The target is a bacterial NUDIX hydrolase.

Target sequence: MADYISYIRGMVGHDMVIMTAACAVIEDENGRILLQKRPDGKWGLPGGIAELGEALHETAERETLEETGLRVRADKLIGIYSRYSAVCANGDKIQPMVALFSAEVMGGELYADGGETLELRYFGRDEIPEIYCLQHRDMITDYFTGNTGFYR

Starting nanobody, numbered sequentially rather than by an antibody scheme: QVQLVESGGGLAQAGGSLRLSCAASGRTISIYTMAWFRQPPGKEREFVAAGERGGGKTYYADSVKGRFTISRDNAKNTVYLQMNSLKPEDTAVYYCAAGYSDKNDPIVFFDYWGQGTQVTVSS

In silico complex, binder last:
């Protein structure tokens, strides 16, 4: 199944595009949040690009299952993170717009695939490791304020 | 965490060739997408070429495709840009950059940049 980025690039070529995405914050019983370790040693929240026909909470739930093995239900919208830029491997520019949700674990078992995700681990607010991009860093910082309704 | 230093720039004649090098230290380049960008005089920095980690796909801006080749030598922790059939419009400061991308996520955050090396192509 072709991903949405490949689909839109087939239509618009190299023009800059907005990409809509969603991420999930998942707490354990001690208030620590689940992060994914990348091969570069940096960490991030589970999440990814929305597919056509998905609501953003469904994107967060689907990507979490795929990346962590956990089945989750989105609970609250924490914020929208929209003024960030990124570059694809081929040099094309995109603007990722991310909805961040808190999510409740409904089942499943944590599973790191050993390739793109080296480790899955819960971290407390004073233990947050190096986060791979500013967008995720801002989301995590906002989450730990205990507030919602962020727009960035 | 990764330090990048470009070399090999200079003056070339139109139709000539140059080879740029980007030496990395601090961390192996084997896990990074490595790229070259350039900033022509008075213009915004633009993408030139990239190579995915592990000897994967290479990408080229349309303006350099067929003339420029990106390559890497993981043992030397070095990336190269072979520039052939140079044109005056290739005149720019060339920057080496490194970033990680997931195979399922095409987005690269180029966290590490060199200081740049000047390439000048005279007619």
């Amino acid at each position: 199944m072709a991903d949405y980025i490949s689909y839109i690039r087939g239509m618009v070529g190299h023009d800059m595009v907005i990409m809509t995405a969603a991420c999930a914050v998942i707490e354990d019983e001690n208030g620590r949040i689940l992060l994914q370790k990348r091969p570069d040693g940096k960490w991030g929240l589970p999440g990814g690009i929305a597919e056509l026909g998905e609501a953003l909470h469904e994107t967060a739930e689907r990507e979490t299952l795929e990346e962590t093995g956990l089945r989750v239900r989105a609970d609250k919208l924490i914020g929208i993170y929209s003024r960030y830029s990124a570059v694809c491997a081929n040099g094309d520019k995109i603007q990722p717009m991310v909805a961040l949700f808190s999510a409740e674990v409904m089942g499943g078992e944590l599973y790191a695939d050993g390739g793109e995700t080296l480790e899955l681990r819960y971290f407390g607010r004073d233990e947050i490791p190096e986060i791979y991009c500013l967008q995720h860093r801002d989301m995590i910082t906002d989450y730990f304020t205990g507030n919602t309704g962020f727009y960035r | 965490q990764v330090q990048l230093v470009e070399s090999g720039g200079g003056l070339a004649q139109a139709g000539g060739s140059l080879r740029l090098s980007c030496a990395a230290s601090g961390r192996t380049i084997s896990i990074y997408t490595m790229a070259w960008f350039r900033q022509p005089p008075g213009k915004e920095r633009e993408f030139v070429a990239a190579g995915e980690r592990g000897g994967g796909k290479t990408y080229y801006a349309d303006s350099v495709k067929g003339r420029f080749t990106i390559s890497r030598d993981n043992a030397k922790n070095t990336v190269y840009l072979q520039m052939n059939s140079l044109k005056p419009e290739d005149t720019a400061v060339y920057y080496c950059a490194a970033g990680y991308s997931d195979k399922n996520d095409p987005i690269v955050f180029f966290d590490y940049w060199g200081q740049g090396t000047q390439v000048t192509v005279s007619s």

Nothing here is measured at the bench; all structures and effects on binding are computed.

## Variant 1: p.Tyr100Phe

In the p.Tyr100Phe variant, predicted binding is weaker than in the incumbent, the best design so far and here the starting nanobody. Binder Tyr100, in CDR3, lies against target Arg38, Pro39 and Asp40 and hydrogen-bonds to Glu116. Phenylalanine keeps the ring but lacks the hydroxyl, which suggests that this polar patch favors a polar tip. The variant cannot be placed reliably, so its contacts are unknown. Tyr100 stays.

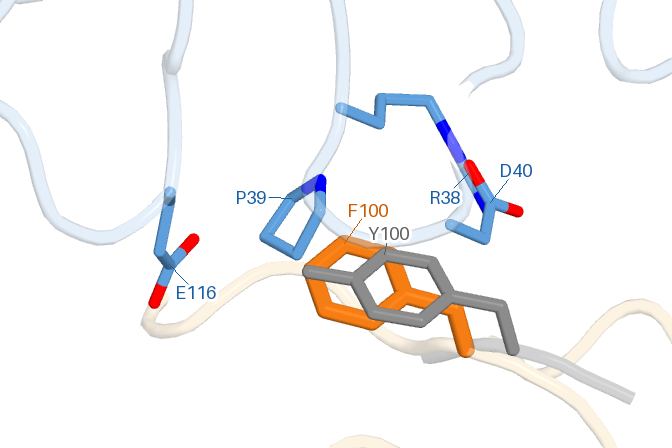
Close-up of p.Tyr100Phe, with the old side chain gray, the new one orange, and target Arg38, Pro39, Asp40 and Glu116 blue. The close-ups each come from a single predicted structure, whose polar contacts are dashed; the discussion ignores those that don't recur across predictions.

## Variant 2: p.Phe109Tyr

Per the model, p.Phe109Tyr probably boosts affinity for the target. Either ring at this CDR3 position rests against target Ala86, Tyr132 and Cys133, and the added hydroxyl shows no hydrogen bond. Nearby, binder Ile107 gains contact with target Met19 and Pro96, so the benefit may come from a snugger seating of the loop. This variant becomes the incumbent.

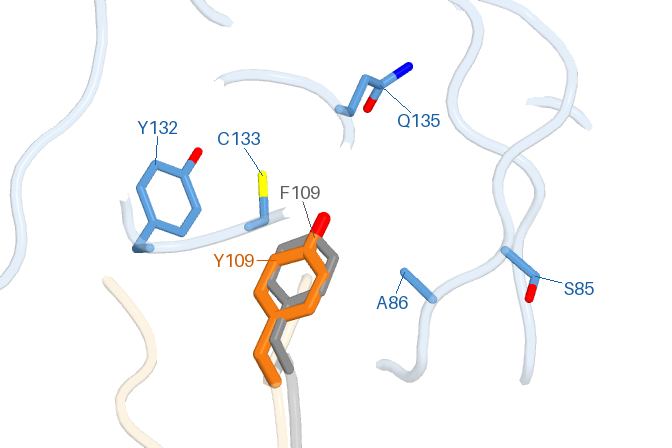
The p.Phe109Tyr site with target Ala86, Tyr132 and Cys133.

## Variant 3: p.Tyr59Arg

The p.Tyr59Arg variant is predicted to associate less readily than the incumbent. In CDR2, Tyr59 covers target Ala89 and Asn90. Arginine leaves Ala89, runs along Asn90 and Gly91, hydrogen-bonds to His14 and forms a salt bridge with Asp92. Binder Thr33 and Val108 also gain contacts, while framework Phe47 loses target Asn90. The new polar bonds may not repay the cost of desolvating and ordering a flexible, charged side chain. Tyr59 stays.

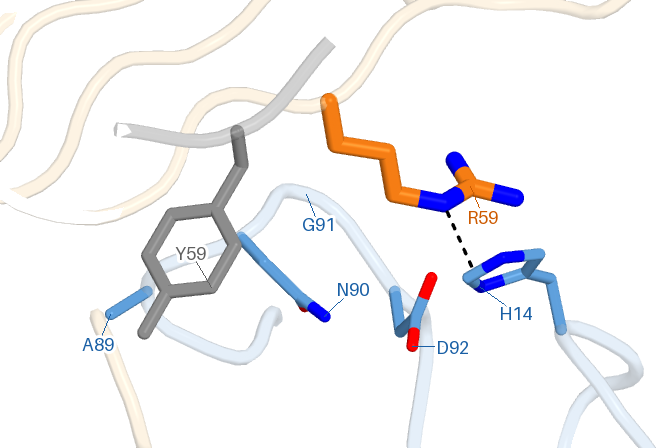
The p.Tyr59Arg site with target His14, Ala89, Asn90 and Asp92.

## Variant 4: p.Tyr32His, p.Thr33Tyr

Together, p.Tyr32His and p.Thr33Tyr severely compromise predicted affinity. In the incumbent, these CDR1 residues only graze the target, Tyr32 at Asp40 and Thr33 at Ala89. The variant yields no dependable complex. A bulky ring at position 33 might crowd the interface, but neither substitution is tested alone. Both are dropped.

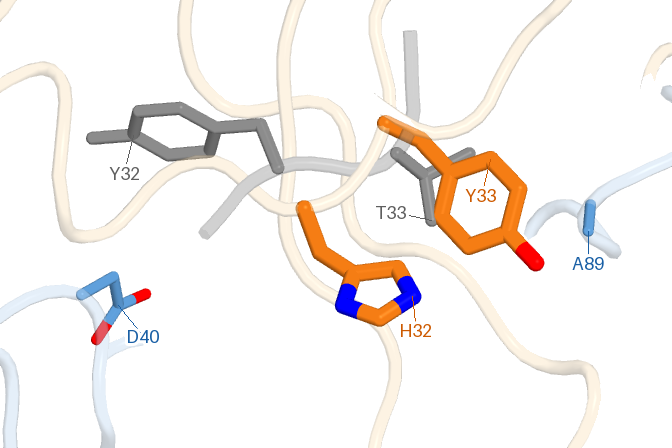
The p.Tyr32His and p.Thr33Tyr sites with target Asp40 and Ala89.

## Variant 5: p.Asp105Asn, p.Pro106Gly

With p.Asp105Asn and p.Pro106Gly, modelled binding is stronger than in the incumbent. In CDR3, Asp105 only brushes target Tyr132, whereas Asn105 takes over the contact with target Ile49 from Pro106. Gly106 keeps the main-chain hydrogen bond to target Ala89. Binder Asp102 loses target Glu116, and binder Ile107 loses Ala86 and Pro96, so the contacts do not explain the gain. Removing a charge or freeing the backbone could each contribute. Both substitutions enter the incumbent.

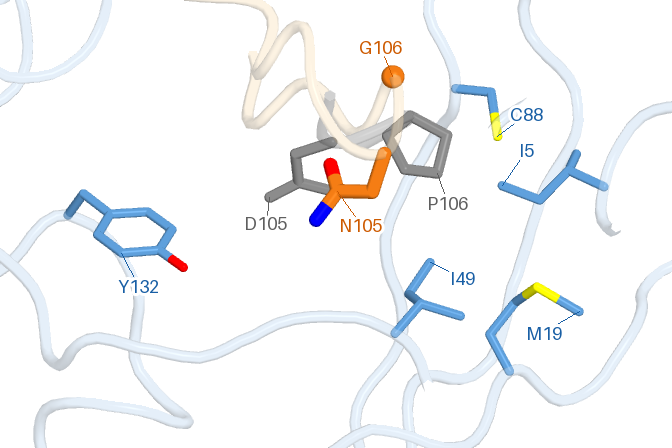
The p.Asp105Asn and p.Pro106Gly sites with target Ile5, Ile49, Cys88 and Tyr132.

## Variant 6: p.Lys103Pro

According to the model, p.Lys103Pro probably leaves affinity about where it is. Lysine and proline at this CDR3 position both touch target Glu116. The lysine forms no salt bridge there, which may be why its charge is dispensable. The incumbent is unchanged.

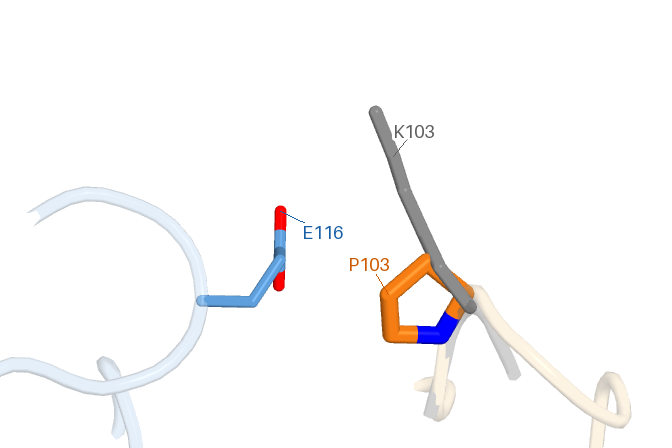
The p.Lys103Pro site with target Glu116.

## Variant 7: p.Tyr59Asn, p.Val108Ile

The variant carrying p.Tyr59Asn and p.Val108Ile is expected to associate far less readily than the incumbent. The smaller Asn59 in CDR2 retains target Asn90 but gives up Ala89. In CDR3, Ile108 preserves the backbone hydrogen bond to target Val87 and the contact with Ala89, and adds packing against Val87 and Cys88. Losing the ring at 59 could be costly, as could extra bulk beside the paired backbones; the effects cannot be separated. Neither substitution is kept.

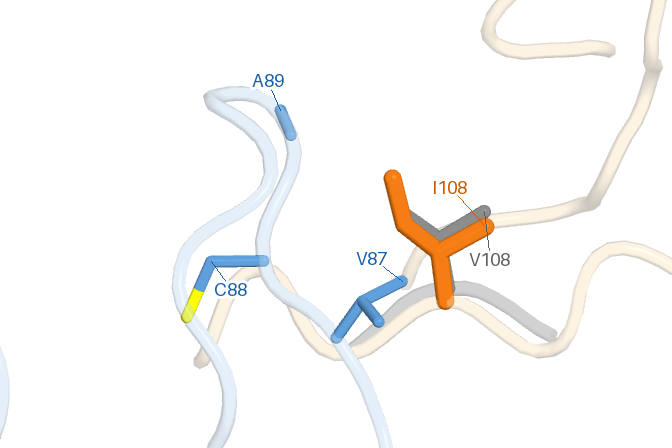
The p.Val108Ile site with target Val87, Cys88 and Ala89.

## Variant 8: p.Ile31Thr, p.Tyr100Trp, p.Asn104Phe

Combining p.Ile31Thr, p.Tyr100Trp and p.Asn104Phe sharply reduces computed affinity. In the incumbent, Ile31 of CDR1 meets target Asp40. In CDR3, Tyr100 spans target Arg38 to Asp40 and bonds to Glu116, while Asn104 skims target Met1 and Ala2. No trustworthy arrangement emerges for the variant. Altering neighbors of target Asp40 together may disrupt that patch, though no single substitution can be blamed. All are discarded.

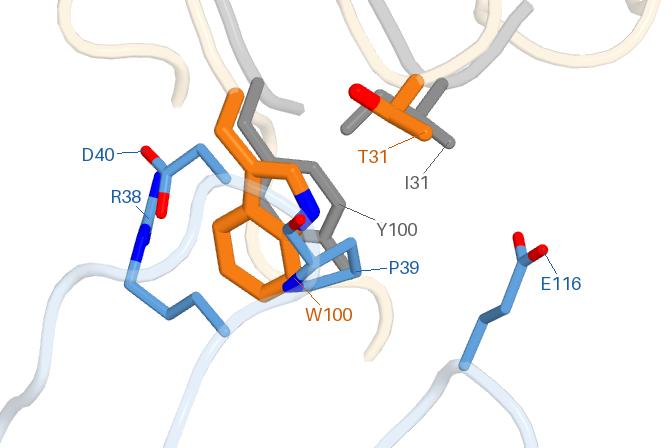
The p.Tyr100Trp and p.Ile31Thr sites with target Arg38, Pro39, Asp40 and Glu116.

## Variant 9: p.Gly106Phe, p.Tyr109Glu

In the variant with p.Gly106Phe and p.Tyr109Glu, both in CDR3, the predicted hold on the target is weaker than in the incumbent. Phe106 keeps the backbone bond to target Ala89 and adds contact with Cys88. Glu109 abandons target Ala86 and Cys133 and scarcely reaches Tyr132, and binder Glu52 loses target Ala89. Trading a ring for a carboxylate on a largely nonpolar patch is a plausible cause, although it is not isolated. The incumbent stands.

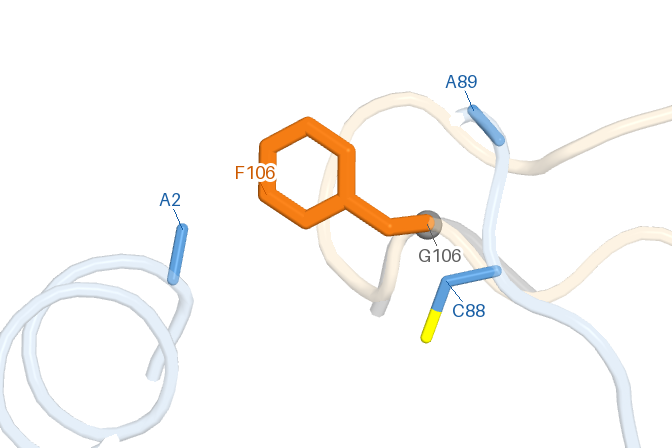
The p.Gly106Phe site with target Ala2, Cys88 and Ala89.

## Variant 10: p.Asp102Pro

Per the model, p.Asp102Pro probably makes little difference to affinity. Asp102 in CDR3 has no persistent partner on the target, whereas proline leans on Glu116. Binder Asn105 also gains contact with target Asn90 and a hydrogen bond to its backbone. These additions bring no clear advantage, and the substitution is not adopted here.

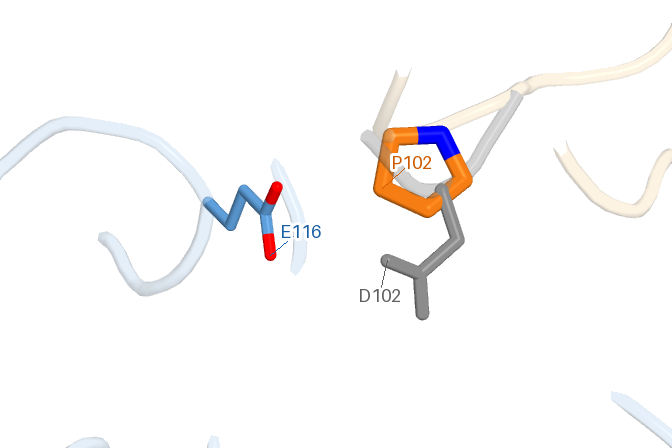
The p.Asp102Pro site with target Glu116.

## Variant 11: p.Asp102Pro, p.Lys103Pro, p.Phe110Tyr

With p.Asp102Pro, p.Lys103Pro and p.Phe110Tyr in CDR3, the nanobody is predicted to associate far more readily than the incumbent. The prolines make only glancing contact with target Glu116, and Tyr110 sits on target Val87 as phenylalanine does. Binder Asn105, however, now lies against target Asn90 and hydrogen-bonds to the backbones of Ala89 and Asn90. Binder Glu52 and Val108 lose contact with target Ala89.

Each proline is about neutral alone, and p.Phe110Tyr is untested alone. Adjacent prolines may stiffen the loop in a shape that presents Asn105 well, but the credit belongs to the combination. All three enter the incumbent.

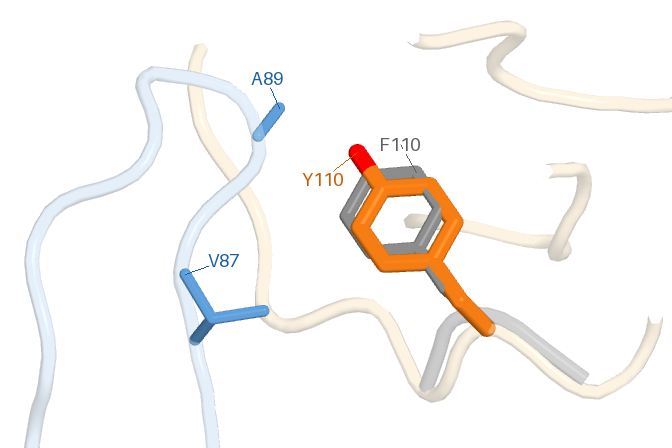
The p.Phe110Tyr site with target Val87 and Ala89.

## Variant 12: p.Tyr59Arg, p.Asp111Glu

The p.Tyr59Arg and p.Asp111Glu pair greatly compromises modelled affinity. In the incumbent, Tyr59 of CDR2 covers target Ala89 and Asn90, and Asp111 of CDR3 forms a salt bridge with target Lys42 close to the like-charged Asp40. The variant's binding mode is unresolved. Arg59 is already unfavorable in variant 3, and a longer acid at 111 may add a poor fit between those target charges. Neither is retained.

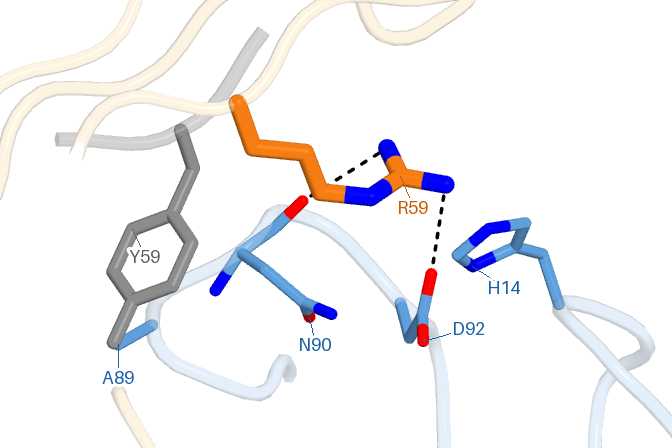
The p.Tyr59Arg site with target His14, Ala89, Asn90 and Asp92.

## Variant 13: p.Tyr32Phe, p.Tyr100Arg, p.Gly106Asn

With p.Tyr32Phe, p.Tyr100Arg and p.Gly106Asn, computed binding is far weaker than in the incumbent. There, binder Tyr32 grazes target Asp40, and binder Gly106 bonds to the Ala89 backbone. Binder Tyr100 still lies across target Arg38, Pro39 and Asp40, now without its bond to Glu116. The variant has no reliable placement. Losing Tyr100 again accompanies a setback, though the other substitutions may share the cause. None is kept.

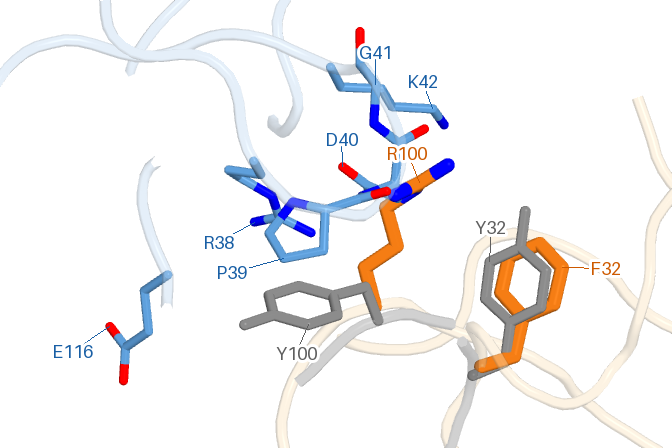
The p.Tyr100Arg and p.Tyr32Phe sites, overlaid on the earlier design's pose, with target Arg38, Pro39, Asp40 and Glu116.

## Variant 14: p.Tyr59His

By the model's estimate, p.Tyr59His probably does not appreciably alter affinity. Histidine preserves the CDR2 contacts with target Ala89 and Asn90, and binder Glu52 regains Ala89. Since arginine and asparagine both lose Ala89, the position appears to favor a flat ring over this target loop. Tyr59 remains in the incumbent.

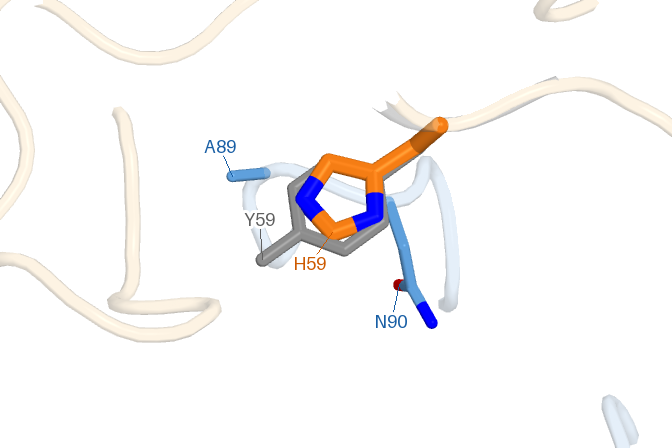
The p.Tyr59His site with target Ala89 and Asn90.

## Variant 15: p.Arg53Ser, p.Tyr109Phe, p.Tyr110Asp

The variant bearing p.Arg53Ser, p.Tyr109Phe and p.Tyr110Asp is predicted to associate much less readily than the incumbent. Arg53 in CDR2 only skirts target Pro39 and Gly115. In CDR3, Tyr109 engages target Ala86, Tyr132 and Cys133, and Tyr110 covers target Val87. The new contacts cannot be assigned with confidence. Phe109 reverses an earlier gain, and aspartate seems a poor partner for a valine, but their shares are unknown. The incumbent stands.

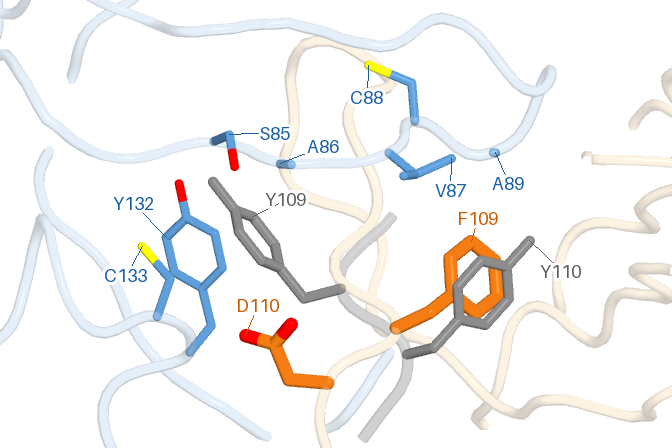
The p.Tyr109Phe and p.Tyr110Asp sites with target Ala86, Val87, Tyr132 and Cys133.

## Variant 16: p.Tyr112Trp

The p.Tyr112Trp substitution largely spares predicted affinity. Tyr112, at the end of CDR3, makes only marginal contact with target Lys42, and tryptophan finds no lasting partner. The position seems too peripheral for a larger ring to matter. Tyr112 stays.

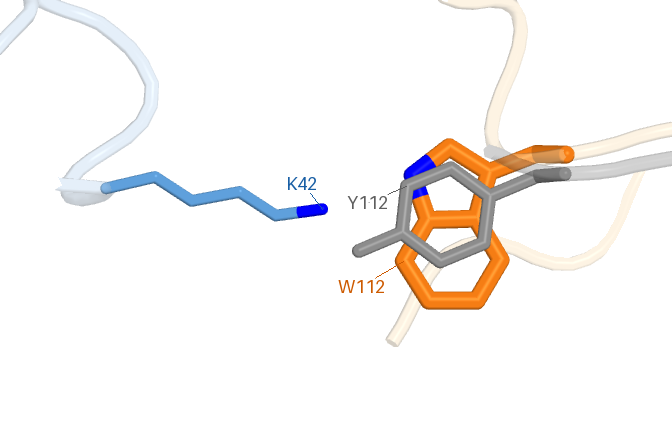
The p.Tyr112Trp site with target Lys42.

## Variant 17: p.Pro103Lys, p.Gly106Pro

With p.Pro103Lys and p.Gly106Pro, which restore starting residues in CDR3, predicted binding is far weaker than in the incumbent. Lys103 gains a backbone hydrogen bond with target Glu116, and Pro106 meets target Ile49 but loses the bond to Ala89. Binder Ile107 and Val108 gain nonpolar contacts. Against that, binder Asn105 loses its bonds to the target backbone at Ala89 and Asn90, as does binder Arg27 at Asp40.

Pro106 does bond to target Ala89 in the starting design, so the trouble probably lies in the shape of this particular loop. Neither reversion is kept.

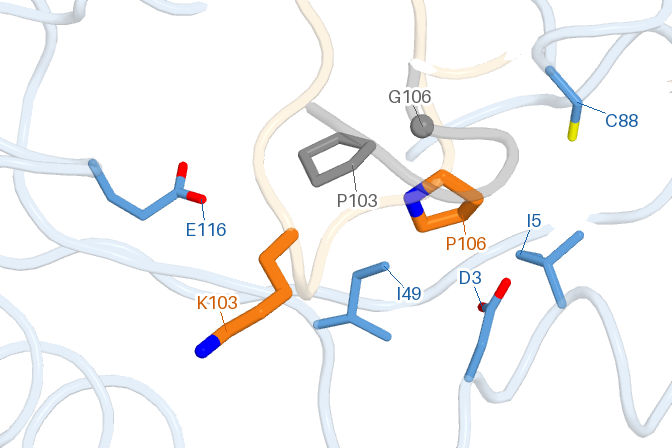
The p.Gly106Pro and p.Pro103Lys sites with target Ile5, Ile49, Cys88 and Glu116.

## Final design

The best design overall is variant 11, predicted to bind far better than the start, with a confidently modelled interface. It carries p.Asp102Pro, p.Lys103Pro, p.Asp105Asn, p.Pro106Gly, p.Phe109Tyr and p.Phe110Tyr, all in CDR3.

Final sequence: QVQLVESGGGLAQAGGSLRLSCAASGRTISIYTMAWFRQPPGKEREFVAAGERGGGKTYYADSVKGRFTISRDNAKNTVYLQMNSLKPEDTAVYYCAAGYSPPNNGIVYYDYWGQGTQVTVSS

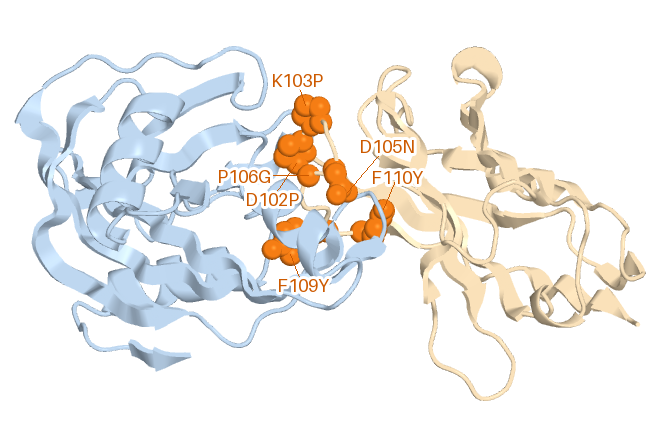
The whole final complex, with the target pale blue, the binder pale orange, and side chains that differ from the start as orange spheres.

## What the predictions favor

The predictions favor a CDR3 that follows the target strand and loop from Ala86 to Asn90. Binder Gly106 and Val108 pair with the backbone of target Ala89 and Val87, while a neutral amide at binder position 105 bonds to the backbone of Ala89 and Asn90. Prolines at 102 and 103 are favored in combination with Tyr110, possibly because they shape the loop.

Around this core, the preferred side chains are mostly aromatic or nonpolar. Binder Ile107 meets target Ile94, Tyr110 covers target Val87, and Tyr109, preferred over phenylalanine, lies on target Ala86, Tyr132 and Cys133. Tyrosine or histidine at binder position 59 joins framework Phe47 around target Asn90. Binder Tyr100 covers target Arg38 to Asp40, and every variant replacing it fares worse. Binder Arg27 bonds to the backbone of target Asp40, and Asp111 supplies an acid for target Lys42.

The predictions disfavor phenylalanine at binder position 100 and arginine at 59. On the weaker evidence of combined substitutions, they also disfavor acids at 109 or 110, and restoring Lys103 and Pro106 together. Added contacts alone are a poor guide: the favored designs keep their rings in place and their hydrogen bonds to the target backbone intact.